# Designing a minibinder against Peptidase A31

The target is Peptidase A31, a hydrogen uptake protein.

Target sequence: MKITVLGIGNILLKDEGVGVRVVEHLKKYNLPKEVELIDGGTATASLFPIFTETDHLIVIDAVKGKMSPGTIYQLGLNDLMPTKKASISLHDLGLLEALDMAKKIGKSPRSVVIFGIEPKEIDWGMELTPEINQKLPEIIRLVTEKIEEFLNS

Starting binder: SRREYIRALANAYEMAKYALRALGVSAEEAREILRDSLAFVQERYGIDDPPIIEEVLEAFRRLVEQ

Backbone model:
Amino acid sequence: MKITVLGIGNILLKDEGVGVRVVEHLKKYNLPKEVELIDGGTATASLFPIFTETDHLIVIDAVKGKMSPGTIYQLGLNDLMPTKKASISLHDLGLLEALDMAKKIGKSPRSVVIFGIEPKEIDWGMELTPEINQKLPEIIRLVTEKIEEFLNS
Amino acid sequence: SRREYIRALANAYEMAKYALRALGVSAEEAREILRDSLAFVQERYGIDDPPIIEEVLEAFRRLVEQ
């Protein structure tokens, strides 16, 4: 069993880096050996081989869903599939295309969970806004609870 | 636009990070990739912002030193 926790985003654009920051914090935890942490940055299409080898995929990314900053969404792939609407994460050709390709060759993960974080600000800056930074403990708890759920399934 | 320029600079950083971590190039090679990418962005957008360029280079130096 392989559980992949993938952080998406650009750490130079404030809250757009939230997914990567969560993965950075998780590296300080003693996670089970089944768990792989990946800083995916913005090059998510290059991660295609990893998706073909993972059983459970957890993604953390900034998602604009028009809720208040810091809102945490728990999404599946079907929640992001309106193809004519822009991806809320603003990661243009990456994650969804790689997962769709894996599905087409019959090698998609058994489950995909996306924790989307509503950003406060996406602009030049190397730090999360205080609003999003304060949500990190809750995001980490949700991710670790999901990991345990997969391990016991 | 300036917004597109800023994002292109941030993506140049991500390309160099990918080369270093995923493709396994040396730190010197990754710095060269970054420098070349930043120069290309400046030429494409016709914008020169030395303070932001220095921030990108500093962020990459910290990454290499991890």

All structures and binding outcomes here are computed predictions, and none has been measured in an experiment.

## The binder's first and third helices

Is binding lower or higher after mutating the binder's N to Y at position 11 and K to N at position 17? It is predicted to be lower. These helix 1 mutations add an aromatic ring and remove a positive charge. Neither this candidate nor its parent, the starting binder, can be placed reliably on the target, so no contact explains the drop.

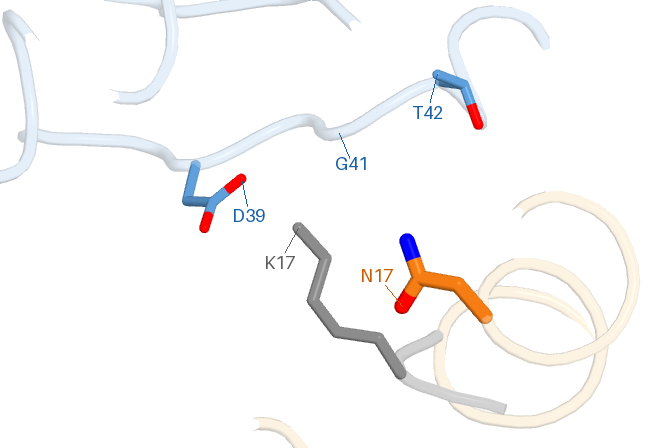
K to N at binder position 17 near target D39, G41 and T42, with the old side chain gray, the new one orange and target residues blue. Dashes in these pictures mark polar contacts in a single prediction; some don't hold up in repeat predictions, and the text doesn't count them.

Are E to R at position 14, R to L at position 21 and E to G at position 55 expected to raise or reduce affinity? They are expected to reduce it. Helix 1 has one charge reversed and another removed, while helix 3 takes a glycine, which tends to loosen helices. The binder's placement remains uncertain.

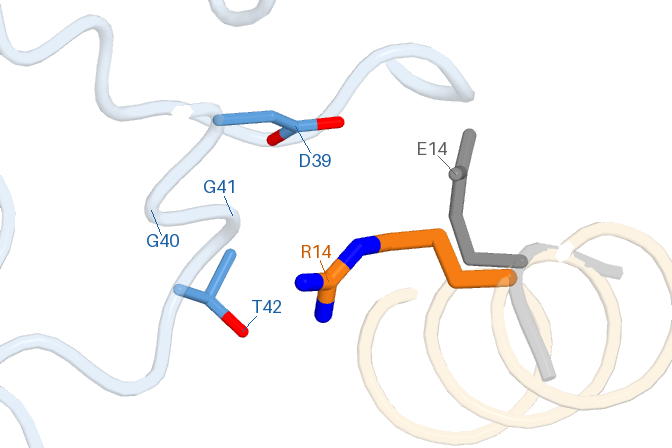
E to R at position 14 near target D39, G40, G41 and T42, with the old binder laid onto the new pose.

Is it worth trying R to L at position 7, K to E at position 17 and I to F at position 52? Probably not; binding is predicted to fall. Helix 1 loses two positive side chains and helix 3 gains a ring, but there is no dependable pose in which to judge them.

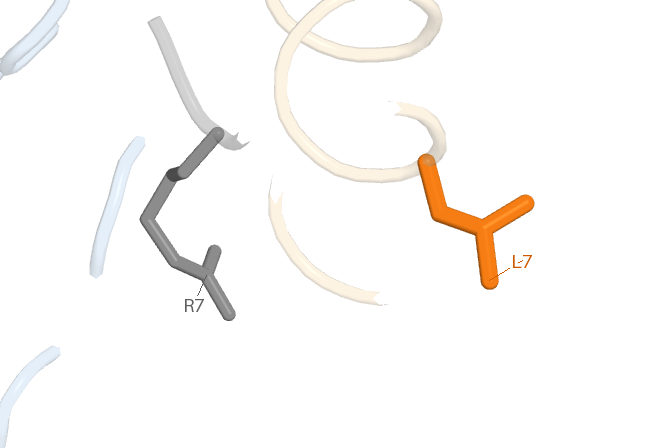
R to L at position 7, with the old binder laid onto the new pose and no target residue close enough to draw.

What is the verdict on R to Q at position 3, A to E at position 10 and E to R at position 14? A hindrance, by prediction. All three rearrange charge along helix 1, and position 10 also becomes bulkier. How the candidate meets the target is still unresolved.

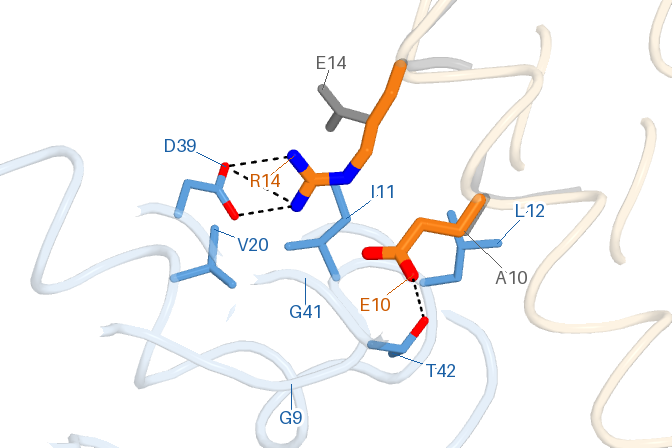
A to E at position 10 and E to R at position 14 near target I11, L12, D39 and T42, with the old binder laid onto the new pose.

Does binding go down or up with L to H at position 9, Y to F at position 13 and E to R at position 55? Down, in the model. Helix 1 trades a hydrophobic side chain for a more polar ring and loses a hydroxyl, while a charge flips on helix 3. No trustworthy contacts emerge to account for the loss.

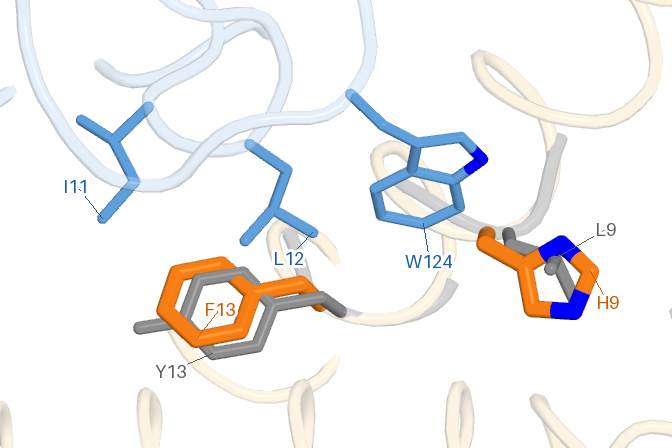
Y to F at position 13 and L to H at position 9 near target I11, L12 and W124.

Should N to Y at position 11 with E to Q at position 14 enhance or reduce affinity? A reduction is expected. Helix 1 gains a ring and sheds a negative charge without settling onto the target. Y11 has now appeared in two poorer candidates, though never alone.

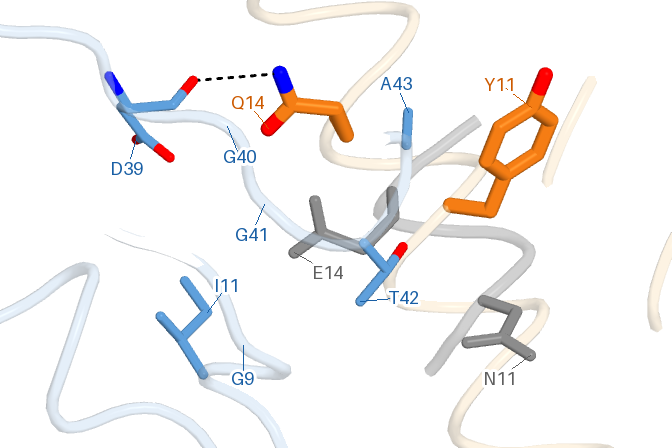
E to Q at position 14 and N to Y at position 11 near target G9, I11, D39 and T42.

Would N to L at position 11, E to G at position 55 and R to Y at position 62 pay off? Probably not, as weaker binding is predicted. Helix 1 becomes more hydrophobic, and helix 3 gives up two charged residues. The pose stays too uncertain to show a cause.

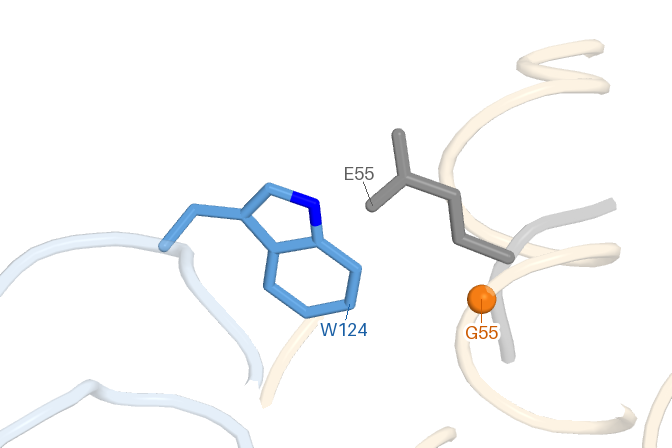
E to G at position 55 near target W124.

Do Y to E at position 13, K to N at position 17 and A to I at position 59 help or hinder? They are predicted to hinder. Helix 1 becomes more acidic and loses a ring, and helix 3 gains a branched side chain. Again no reliable interface appears, and the starting binder remains the parent.

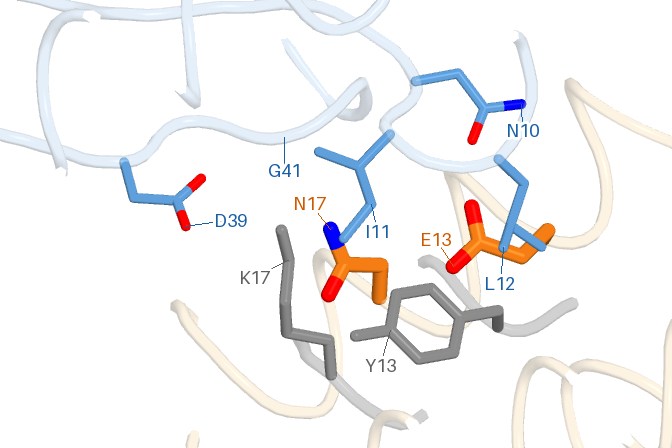
Y to E at position 13 and K to N at position 17 near target N10, I11, L12 and D39.

## Helix 3 and the positions around it

Is binding lower or higher after E to Q at position 55 and V to A at position 56? It is predicted to be much higher. Where the parent has no reliable pose, this candidate sets helix 3 against a target loop. Binder Q55 hydrogen-bonds to target W124 and rests against target M126, while binder A56 packs against W124.

A neutral amide plausibly suits these largely hydrophobic neighbours better than a charged carboxylate, and the smaller alanine may let the helix approach the tryptophan. Removing the acid is no guarantee, since the candidates with G or R at position 55 fare poorly, albeit with other mutations present. Neither mutation is tested alone. Both are carried forward in the new parent.

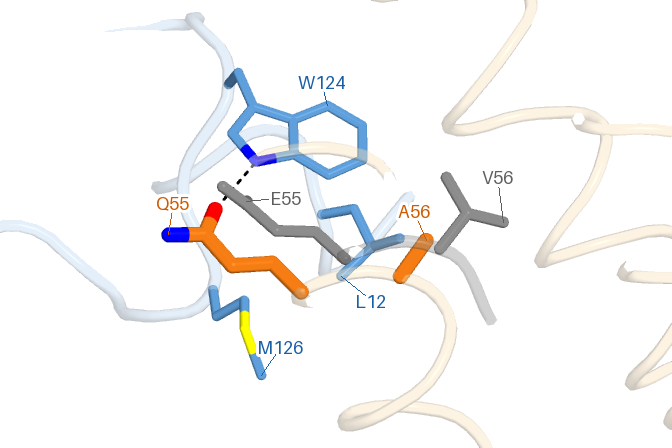
E to Q at position 55 and V to A at position 56 near target L12, W124 and M126.

Are Y to F at position 18, I to F at position 52 and E to S at position 54 likely to raise or reduce affinity? They are expected to reduce it. On helix 1, F18 lies against target A43 and S46 just as Y18 does. On helix 3, F52 keeps the isoleucine's contact with target W124, and position 54 has no lasting target contact in either form. The contacts do not explain the loss, although serine may support the helix less well than glutamate. The parent is kept.

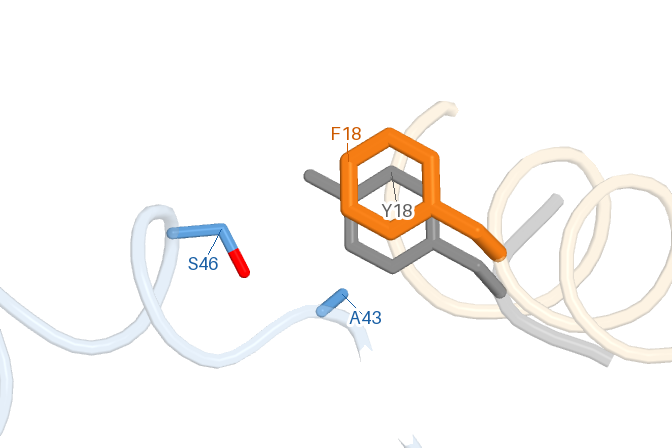
Y to F at position 18 near target A43 and S46.

Is there a case for D to N at position 48, P to R at position 51 and I to F at position 52? Probably not; binding is predicted to fall steeply. In the parent, I52 packs against target W124, whereas loop residue D48 and helix 3 residue P51 make no consistent target contact. The candidate no longer docks reliably. Aspartate and proline often help start a helix, so replacing them may disturb how helix 3 is presented, but that is an inference. None of the three is kept.

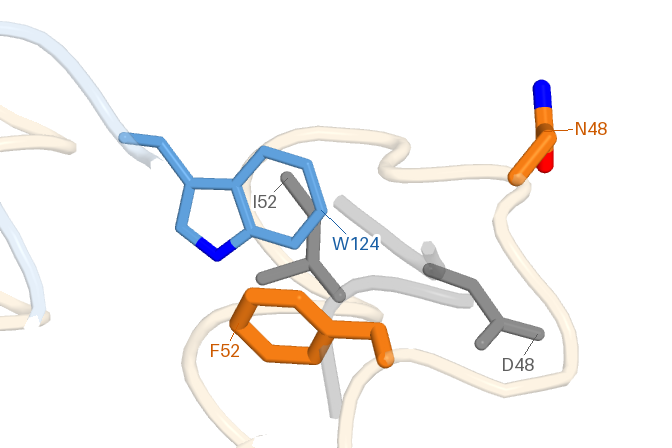
I to F at position 52 and D to N at position 48 near target W124.

## Both helices and the target surface from N10 to S46

What about E to D at position 14, Y to F at position 18 and I to A at position 52: help, hindrance or neither? A predicted help. On helix 1, the parent's E14 only leans against target N10 and T42. The shorter D14 hydrogen-bonds to both, including the backbone of T42, which suggests that it holds its carboxylate at a better distance for this polar patch.

Binder F18 keeps the contact with target S46 but loses A43, and A52 still meets target W124. Elsewhere, binder K17 now packs against target D39, and binder E58 against target M126. The new hydrogen bonds are an appealing explanation, though the gain belongs to all three mutations together. This candidate becomes the parent.

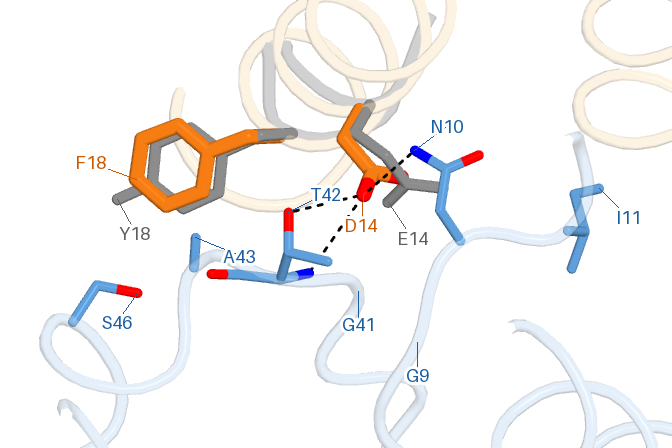
E to D at position 14 and Y to F at position 18 near target N10, T42, A43 and S46.

Does binding fall or rise after R to Q at position 21, A to F at position 52 and L to F at position 57? It is predicted to rise. The parent's R21, on helix 1, forms a salt bridge with target D39 but also sits near the positive target K27. Neutral Q21 only grazes D39, giving up both the attraction and the likely repulsion.

On helix 3, F52 offers target W124 a broader surface than alanine does, while position 57 stays without a regular target contact. Binder F18 also regains target A43. F52 appears in earlier, poorer candidates too, so its value may depend on its companions and cannot be separated here. All three mutations pass into the new parent.

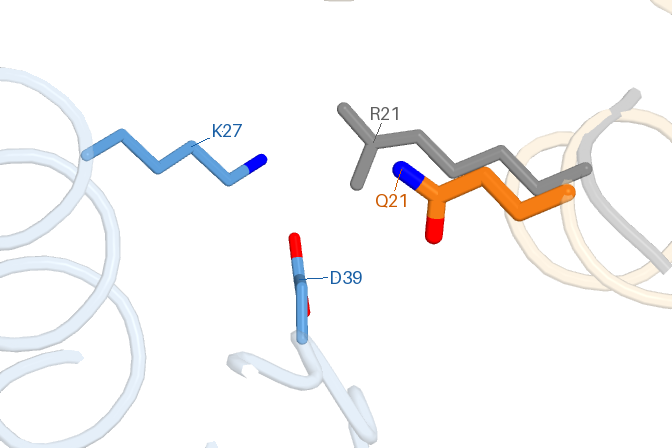
R to Q at position 21 near target K27 and D39.

Would L to I at position 9, N to S at position 11 and Q to F at position 66 enhance or reduce affinity? They are expected to reduce it sharply. On helix 1, I9 still packs against target W124, and S11, like N11, just brushes target N10. At the binder's tail, F66 loses the glutamine's faint contact with target E24 and K27. Binder I6 loses its packing against target D123, while binder Q55 adds packing against W124.

These modest shifts hardly explain so large a drop. Isoleucine and serine both favor helices less than leucine or alanine do, so a subtle change in helix 1 is possible. The parent stays.

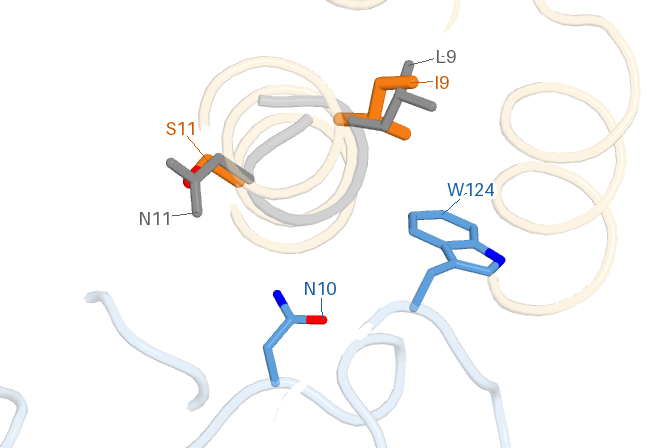
L to I at position 9 and N to S at position 11 near target N10 and W124.

Are K to A at position 17, A to H at position 56 and R to V at position 62 worth making? Probably not; a large loss of binding is predicted. The parent's K17, on helix 1, packs against target D39 and forms a salt bridge with it. On helix 3, A56 lightly touches target L12 and W124, and R62 grazes target M126.

The candidate has no dependable pose. Alanine cannot supply the salt bridge, and histidine may crowd the space beside W124. Either could contribute, and the parent is retained.

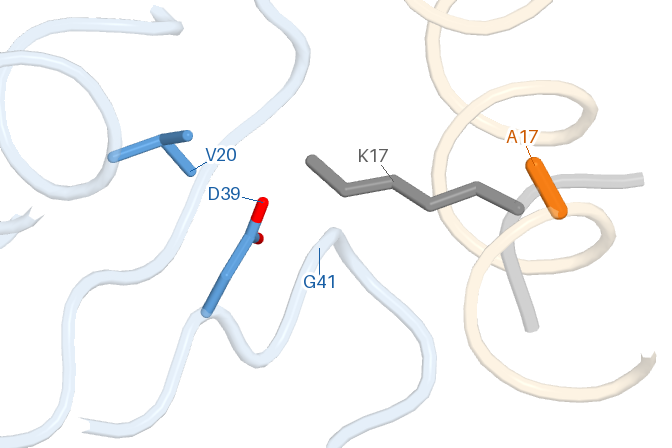
K to A at position 17 near target V20, D39 and G41, with the candidate laid onto the parent's pose.

How do F to H at position 18, F to Y at position 52 and L to H at position 63 rate: help, hindrance or neither? Neither, really; predicted binding is about the same. On helix 1, H18 keeps target A43 but loses S46. On helix 3, Y52 packs against target W124 as F52 does, and H63 makes a faint contact with target D39 that leucine lacks. Binder Q21 gains a hydrogen bond to the backbone of D39, while binder D14 loses its bond to target N10. These changes may offset one another, and the parent is unchanged.

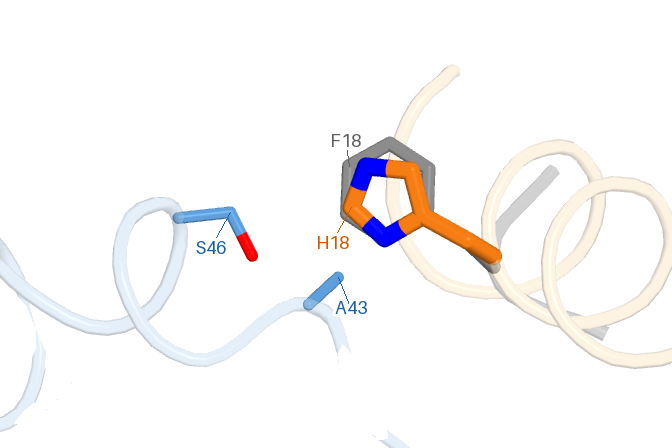
F to H at position 18 near target A43 and S46.

## The whole interface

The best design carries D14, F18, Q21, F52, Q55, A56 and F57 in place of the starting residues. It has a confidently modelled interface and is predicted to bind far better than the starting binder.

Final binder: SRREYIRALANAYDMAKFALQALGVSAEEAREILRDSLAFVQERYGIDDPPFIEQAFEAFRRLVEQ

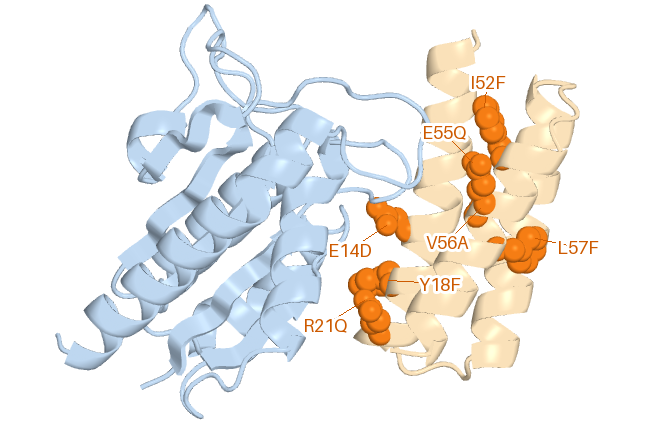
The final complex, with the target pale blue, the binder pale orange and side chains that differ from the start shown as orange spheres.

The predictions favor a binder that surrounds target W124 with hydrophobic side chains, here I6, L9 and F52. Position 52 appears flexible, since I, A, F and Y all reach the tryptophan. The largest gain comes with neutral Q55 and small A56 together, with Q55 hydrogen-bonding to W124 and joining binder E58 against target M126.

Along helix 1, the models favor a short acid at position 14 for target N10 and T42, a positive K17 for target D39, and a ring at position 18 for target A43 and S46. A neutral residue at position 21 avoids placing a like charge beside target K27. Binder R2 and R7 form salt bridges with target D123 and E16, respectively. Binder I6, R7 and A10 cover target L13, binder A10 makes a backbone hydrogen bond to target N10, and binder Y13 lies against target I11 and L12.

The predictions argue against removing K17 while enlarging position 56, against replacing D48 and P51 at the approach to helix 3, and against combining I9, S11 and F66. Each warning comes from mutations made in groups, so it applies more firmly to the combination than to any single residue.